# A minibinder against a Clostridium YhcH/YjgK/YiaL family protein

The binder covered a surface of its target, a YhcH/YjgK/YiaL family protein from Clostridium, that included the N-terminal strand, a tyrosine-bearing helix and loop, and neighbouring strands bordered by acidic residues.

Target sequence: MLISSLALAEHYDYLAEKFKIGYAFLRRPDLADLPVEKIELEQGVTASVQEYTTIPADEGKYETHDRYFDIHYIVAGREGFHLAPRDTLEEKIPYDAERDITIYHSPETASQVILSQGELIVVAPEEAHMPKMIAGEPCMVKKIVLKVPVS

Starting binder: GYASPADFIRALEARFKAEARAAGKSLNYTVDVTLDGLPLTITFNVLRAKRRGKSEPYYWAIIRITERPQ

Predicted complex (target, then binder):
């Protein structure tokens, strides 16, 4: 997993050309003003604009995606991510090919990171994540989720 | 040597995972380095995780890159 600012990700992320499409979208000056929507970009890359209040851990879900990398970029607010390798978790809901998602039972212990405005996390298919987590107090979050095809 | 800054970071990740595996525990690493003229701090949290139904543990890394203030 890579956690950095956008500028550092654009410079030091060695990932495929399709990641550059996603990073270029994040440079838009109007991200804070975008409505909640899903936007299709080039080469199968999508951007999902999301707004929500962070939630407690017992309301969250660990998930993986088989066909896409996730990039979560915090436009406003602060959000916790609970993280684990997918092969350490017990499946709760089997893979749904239409949604490209597998849901897992929460582990007894997990690694946690906190992302603030201007930071992003890159999540590979092997990496389970539970987003939307409260970090301190509940917080309104505006976030862009990029889906970057693995192939 | 390395062909790019990304190749350098990938090589450190692999080395630190191997060292943590040899030590049999989670280890944290902090590397202060200048890449392409930028002063960086790169942290590697190498985590030992028990695998379901397996005797061998899994070692994985959370990598954070930050720019140091001047």
């Amino acid at each position: 997993m890579l956690i950095s600012s956008l500028a550092l990700a654009e410079h030091y992320d060695y990932l495929a050309e399709k990641f550059k499409i996603g990073y270029a979208f994040l440079r838009r000056p109007d991200l804070a003003d975008l409505p909640v929507e899903k936007i299709e970009l080039e080469q199968g890359v999508t951007a999902s604009v999301q707004e929500y209040t962070t939630i407690p851990a017992d309301e969250g879900k660990y998930e993986t995606h088989d066909r896409y990398f996730d990039i979560h970029y915090i436009v406003a607010g602060r959000e916790g991510f609970h993280l684990a390798p997918r092969d350490t978790l017990e499946e709760k809901i089997p893979y749904d090919a239409e949604r490209d998602i597998t849901i897992y039972h929460s582990p007894e212990t997990a690694s946690q990171v906190i992302l603030s405005q201007g930071e992003l996390i890159v999540v590979a298919p092997e990496e389970a994540h539970m987003p939307k987590m409260i970090a301190g107090e509940p917080c309104m979050v505006k976030k862009i989720v990029l889906k970057v095809p693995v192939s | 040597g390395y062909a790019s800054p990304a190749d350098f970071i990938r090589a450190l990740e692999a080395r630190f995972k191997a060292e943590a595996r040899a030590a049999g525990k989670s280890l944290n690493y902090t590397v202060d380095v200048t890449l392409d003229g930028l002063p960086l701090t790169i942290t590697f949290n190498v985590l030992r995780a028990k695998r379901r139904g397996k005797s061998e543990p899994y070692y994985w890394a959370i990598i954070r890159i930050t720019e140091r203030p001047q």

All structures and binding outcomes described here were computed rather than measured. Each variant was made from the parent, the best design up to that point, and compared with it. Swaps always refer to binder residues.

## The first helix and the third strand

The first variant combined Arg10Trp and Trp60Leu. Arg10, in the first helix, lay against target Tyr14, while Trp60, in the third strand, covered target Met1, Leu83, Ala84, Pro85 and Ser111. Computed binding went down sharply, and no reliable complex was predicted. Leucine probably could not replace the broad indole ring, although either swap could have been responsible.

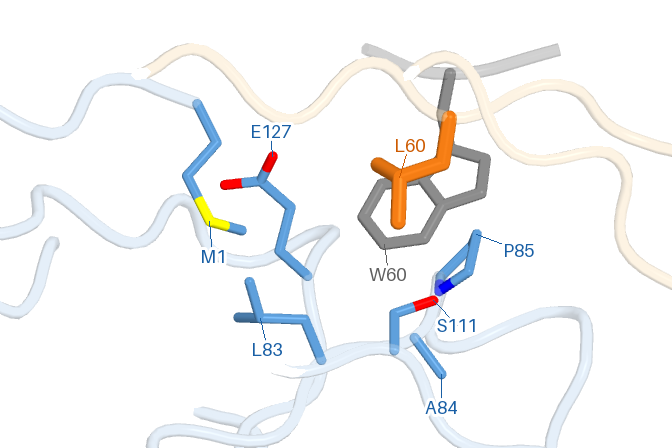
Trp60Leu near target Met1, Leu83 and Pro85, with the old side chain gray, the new one orange and target residues blue. The close-ups each come from a single predicted structure, whose polar contacts are dashed; the text goes by what most predictions agree on, which may be fewer bonds.

Arg10Ala, made alone, shortened the side chain resting on target Tyr14. This brought a large drop in computed binding and left the binder's placement uncertain. A methyl group was presumably too short to reach the ring.

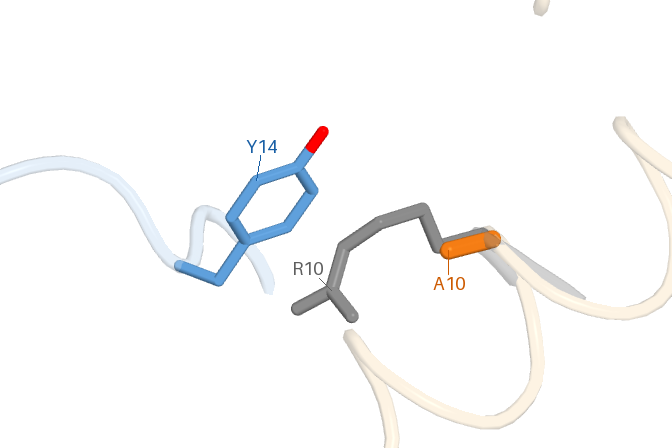
Arg10Ala beside target Tyr14, laid onto the parent's pose.

Ile63Leu altered a third-strand residue whose backbone was hydrogen-bonded to target Met1 and Ile3. Computed binding fell steeply, with no dependable model of the complex. Leucine offers the same backbone groups, so the difference may have lain in isoleucine's β-branched shape, which favors strands.

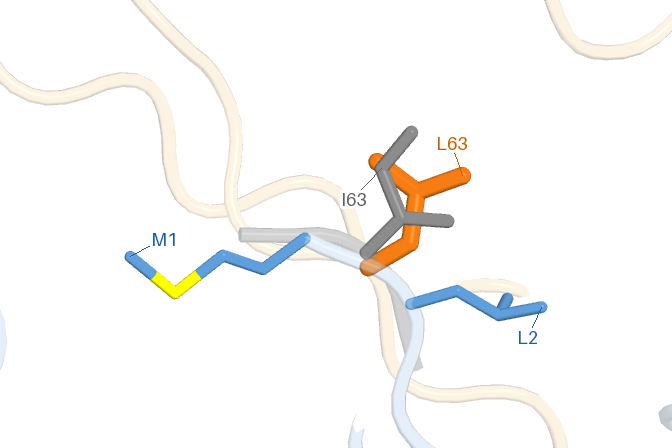
Ile63Leu beside target Met1 and Leu2, laid onto the parent's pose.

## The loop and strands facing target Pro85 and Asp87

Arg51Gly removed a loop side chain that formed a salt bridge with target Asp87. Computed binding went far down, and the binder had no well-defined position. Both the lost charge pair and glycine's flexibility may have contributed.

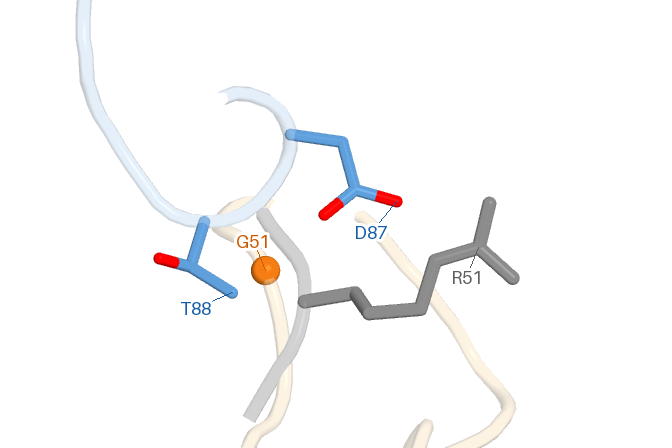
Arg51Gly near target Asp87 and Thr88, laid onto the parent's pose.

In the second strand, Leu47Thr replaced a residue that only grazed target Ser111. The variant lost much computed binding and could not be placed reliably. So slight a contact did not explain this; perhaps the binder's own fold needed a nonpolar residue here.

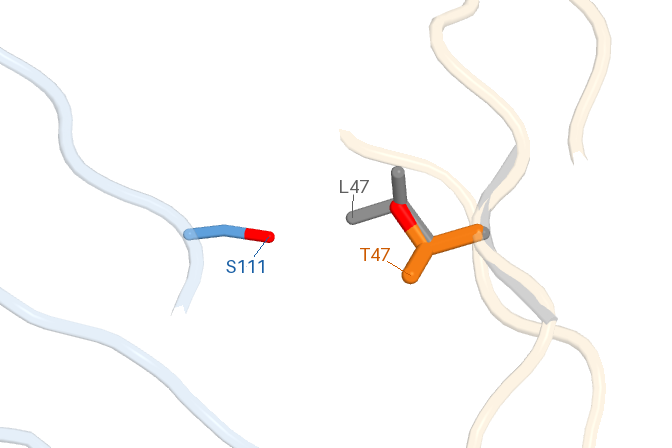
Leu47Thr near target Ser111, laid onto the parent's pose.

Tyr58Leu exchanged a third-strand ring lying on target Pro85 for a smaller aliphatic group. Computed binding went up, and this variant became the parent. Leu58 kept the proline contact, while binder Arg10 gained a hydrogen bond to the backbone of target Tyr14 and binder Ile63 met target Leu2. The smaller residue may have let the whole binder settle more snugly.

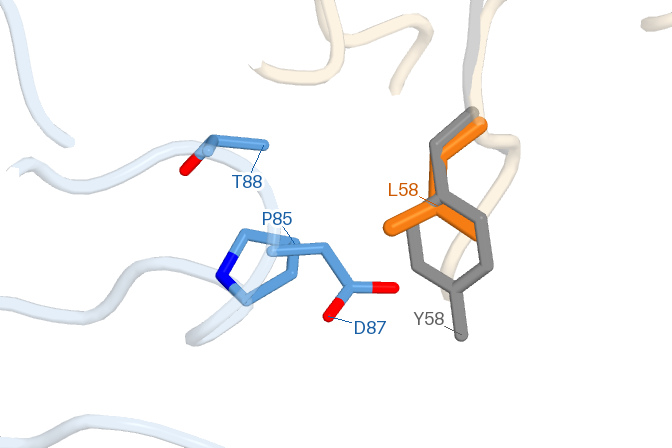
Tyr58Leu with target Pro85, Asp87 and Thr88.

## Around the target's N-terminal strand and tyrosines

Arg64Asn and Ile65Thr came together in the third strand. Arg64 touched target Ile3, hydrogen-bonded to the backbone of target Ile114 and formed a salt bridge with target Glu119. Ile65 lay against target Leu2 and Leu8 and paired its backbone with target Ile3. Computed binding dropped heavily. Asn64 retained only the Ile3 contact, and Thr65 kept the backbone pairing but left the leucines for target Tyr12. Binder Leu35 lost its hold on that tyrosine, and binder Arg10 lost its hydrogen bond. Polar and nonpolar losses probably both mattered.

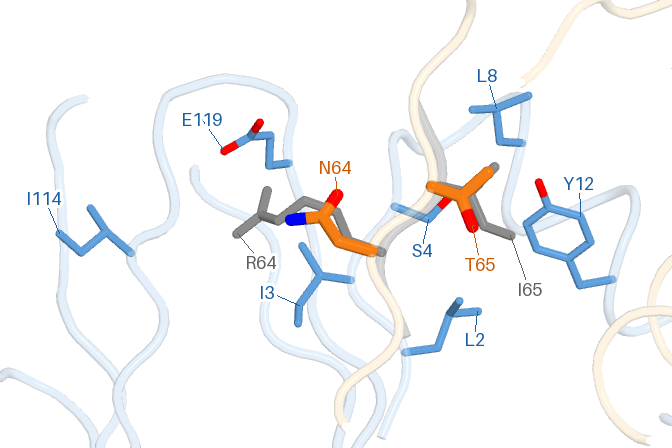
Arg64Asn and Ile65Thr among target Leu2, Ile3, Leu8, Tyr12, Ile114 and Glu119.

Leu38Gln put an amide at a second-strand position that now only brushed target Leu8, His11 and Tyr12. A steep fall in computed binding followed, without a trustworthy bound structure. Those light contacts offered no clear explanation.

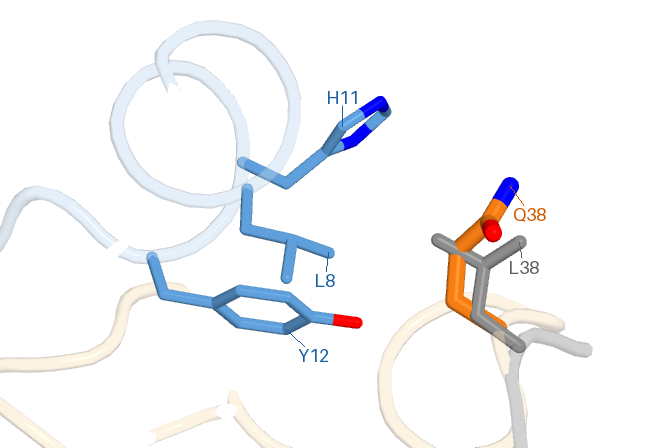
Leu38Gln near target Leu8, His11 and Tyr12, laid onto the parent's pose.

Ala6Met and Ala61Met enlarged two small residues. Helical Ala6 sat against target Tyr14, and Ala61, in the third strand, shared a backbone hydrogen bond with target Met1. Computed binding went down greatly, and no clear arrangement emerged. Crowding at either site was a plausible cause.

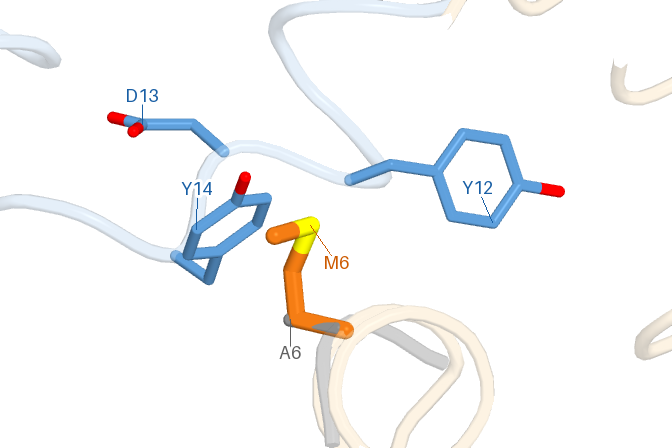
Ala6Met near target Tyr12, Asp13 and Tyr14, laid onto the parent's pose.

Pro5Ala was paired with Arg10Ala in the helix. Pro5 rested on target Tyr12, while Arg10 both lay against target Tyr14 and bonded to its backbone. The pair sent computed binding far down and left the complex ill-defined. Arg10Ala had been damaging alone, so the part played by proline remained unknown.

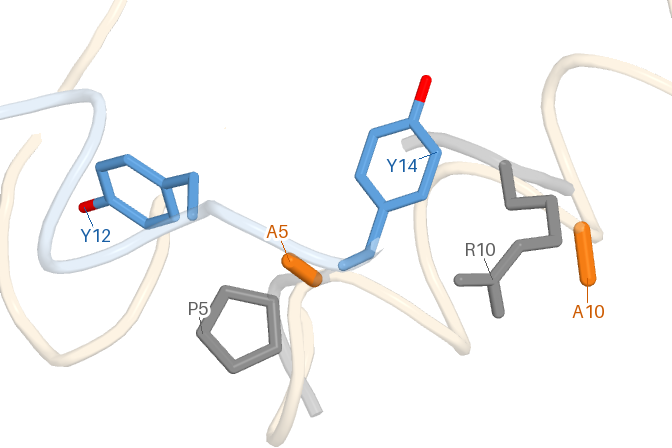
Pro5Ala and Arg10Ala beside target Tyr12 and Tyr14, laid onto the parent's pose.

Leu38Glu came with the loop swap Lys50Pro. Leu38 skimmed target Leu8, His11 and Tyr12, and Lys50 just reached target Thr88. Computed binding rose sharply, and both swaps passed into the parent. Glu38 lay against target Tyr12 and hydrogen-bonded to it, whereas Pro50 still only grazed Thr88. Binder Ala49 and Glu67 gained contacts with target Pro85 and Leu8, respectively, although Arg10's hydrogen bond and binder Ile62's contact with target Leu83 disappeared. A carboxylate accepts hydrogen bonds more strongly than glutamine's amide, and proline may have stiffened the loop, but neither swap was tested alone.

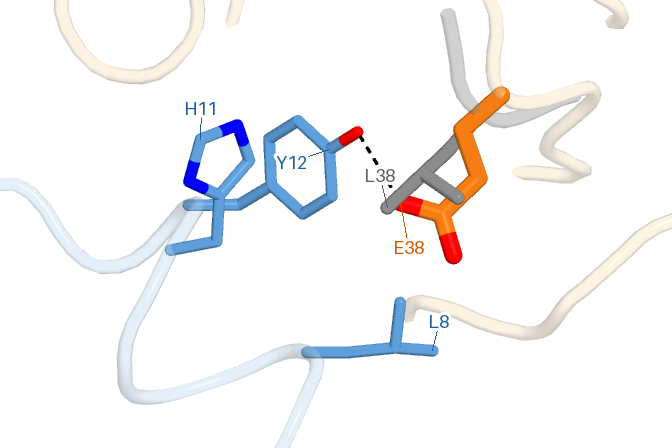
Leu38Glu with target Leu8, His11 and Tyr12.

Leu40Val and Glu67Pro changed residues in the second and third strands that touched target Tyr12 and Leu8, respectively. Computed binding fell a long way, and the binder's position became doubtful. Valine may have fallen short of the tyrosine, or proline, lacking a backbone NH, may have disrupted the strand.

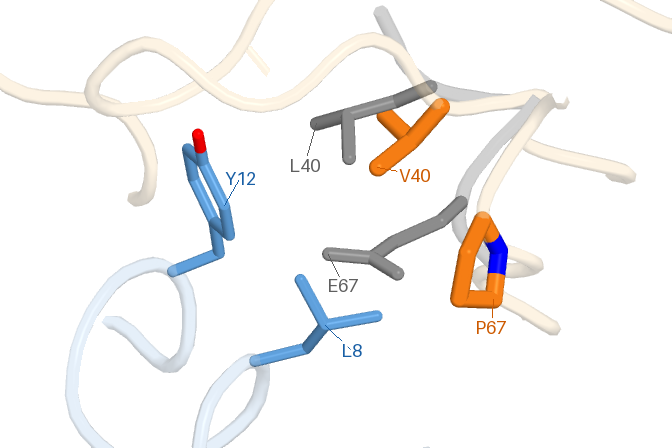
Leu40Val and Glu67Pro near target Leu8 and Tyr12, laid onto the parent's pose.

## The flanks of the interface

Arg52His altered a loop residue that stretched along target Thr88, Leu89 and Glu90 and shared a backbone hydrogen bond with target Asp87. Computed binding went down markedly. His52 scarcely reached Asp87 and Thr88. Binder Trp60 regained target Ser111, but the Glu38 hydrogen bond and Ala49's proline contact were among the losses elsewhere. Histidine seemed too short, and too weakly charged, for this acidic edge.

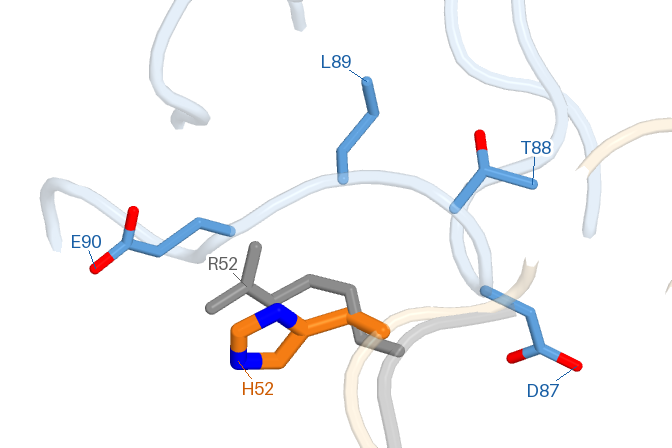
Arg52His with target Asp87, Thr88, Leu89 and Glu90.

Ala6Val added bulk where the helix met target Tyr12 and Tyr14. The result was a large decline in computed binding. Val6 still touched both rings, and binder Ile63 gained a contact with Tyr14, so the contacts did not account for it. A tight fit or valine's modest helix propensity might have been responsible.

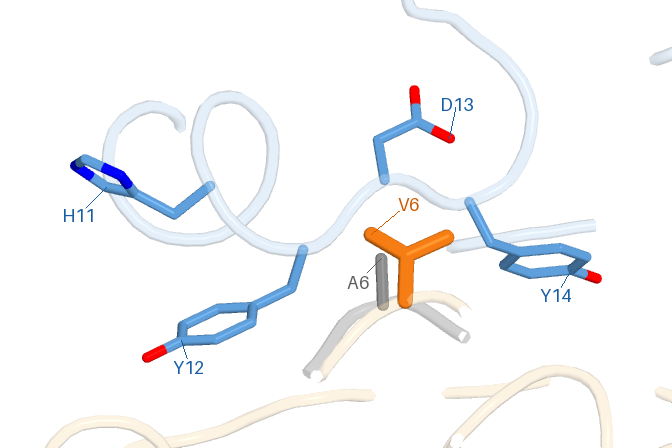
Ala6Val with target His11, Tyr12, Asp13 and Tyr14.

## The paired strand and its surroundings

Ile63Phe and Thr66Leu both lay in the third strand. Ile63 paired with the backbone of target Met1 and Ile3 and leaned on target Leu2, while Thr66 lightly touched target Leu8. Computed binding plunged, and no convincing complex was obtained. As with Ile63Leu, losing the β-branch may have hurt, though an effect of Thr66Leu could not be excluded.

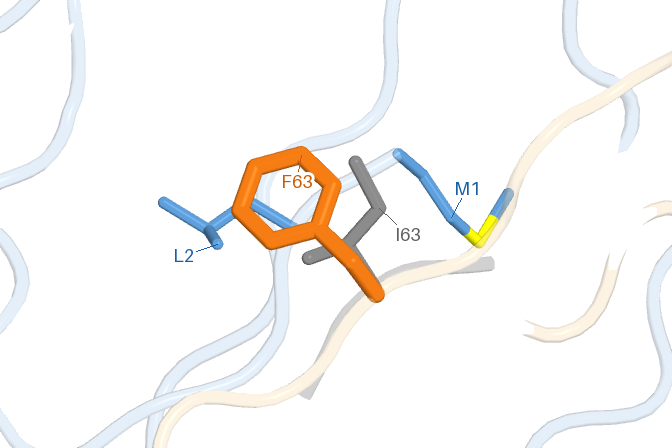
Ile63Phe beside target Met1 and Leu2, laid onto the parent's pose.

Arg10His and Leu47Val changed the helix residue on target Tyr14 and the strand residue grazing target Ser111. Computed binding went up, making this the new parent. Both contacts persisted, leaving the gain unexplained and attributable to neither swap alone. Histidine, unlike alanine, could offer the tyrosine a ring, and valine may have suited the strand without threonine's polarity.

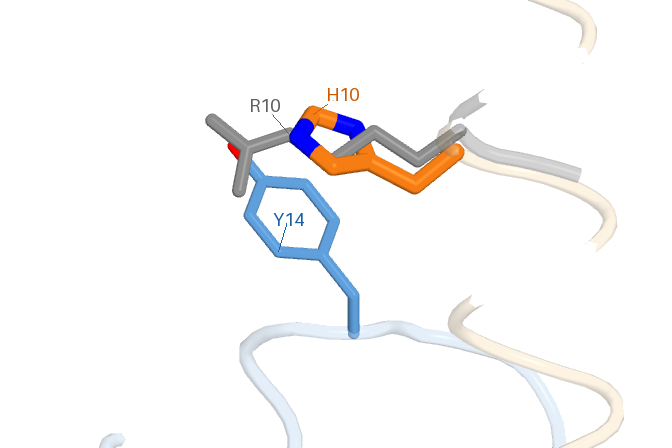
Arg10His beside target Tyr14.

Leu40Ile accompanied Arg64Leu. Leu40 rested on target Tyr12, and Arg64 engaged target Ile3, Ile114 and Glu119. Computed binding dropped steeply. The new residues still touched Tyr12 and Ile3, respectively, but arginine's salt bridge and hydrogen bond were gone. Binder Glu38 also left Tyr12, and binder Arg52 lost its backbone bond. Together with the Arg64Asn variant, this suggested a need for arginine's reach and charge, although position 64 was never changed alone.

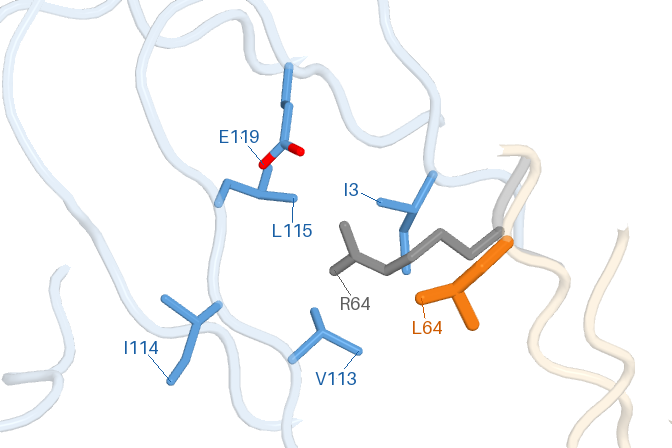
Arg64Leu with target Ile3, Val113, Ile114, Leu115 and Glu119.

Ile62Ser placed a small polar group in the third strand, where isoleucine had loosely contacted target Met1, Ile3, Leu83, Ser111 and Val113. Computed binding went far down, with no secure placement of the binder. Isoleucine had probably shielded this largely nonpolar patch better than serine could.

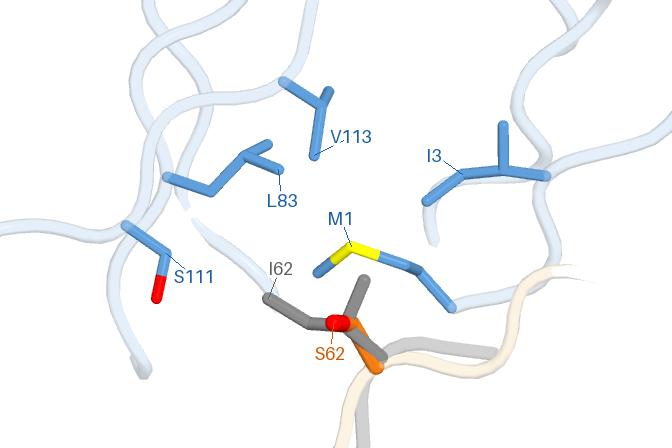
Ile62Ser among target Met1, Ile3, Leu83, Ser111 and Val113.

## The whole interface

The best design carried Arg10His, Leu38Glu, Leu47Val, Lys50Pro and Tyr58Leu. Its computed binding was far above that of the start, and its interface was predicted with confidence.

Final binder: GYASPADFIHALEARFKAEARAAGKSLNYTVDVTLDGEPLTITFNVVRAPRRGKSEPLYWAIIRITERPQ

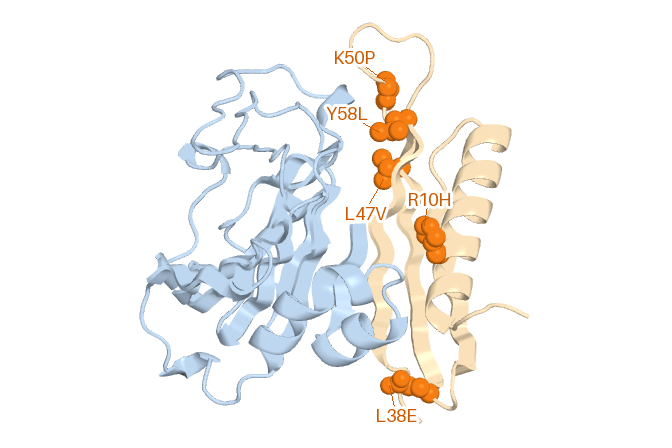
The final complex, with the target pale blue, the binder pale orange and side chains that differ from the start as orange spheres.

The predictions favored a binder strand paired with target Met1 and Ile3 through positions 61, 63 and 65. That strand carried a broad tryptophan at 60, isoleucines at 62, 63 and 65, and an arginine at 64 reaching target Glu119. Around target Tyr12 and Tyr14, they favored a small alanine at binder position 6 and histidine or arginine at 10, with Pro5, Leu40 and a hydrogen-bonding Glu38 completing the cover. On the other flank, they favored leucine over tyrosine at 58, against target Pro85, and arginines at 51 and 52 along the acidic edge.

Glu38 was favored in company with Pro50, and His10 with Val47, so those pairs were best kept together. The changes to avoid, by these predictions, were added bulk at 6, alanine at 10, glutamine at 38, small polar residues at 47 or 62, loss of β-branching at 63, and removal of the arginines facing the target's carboxylates.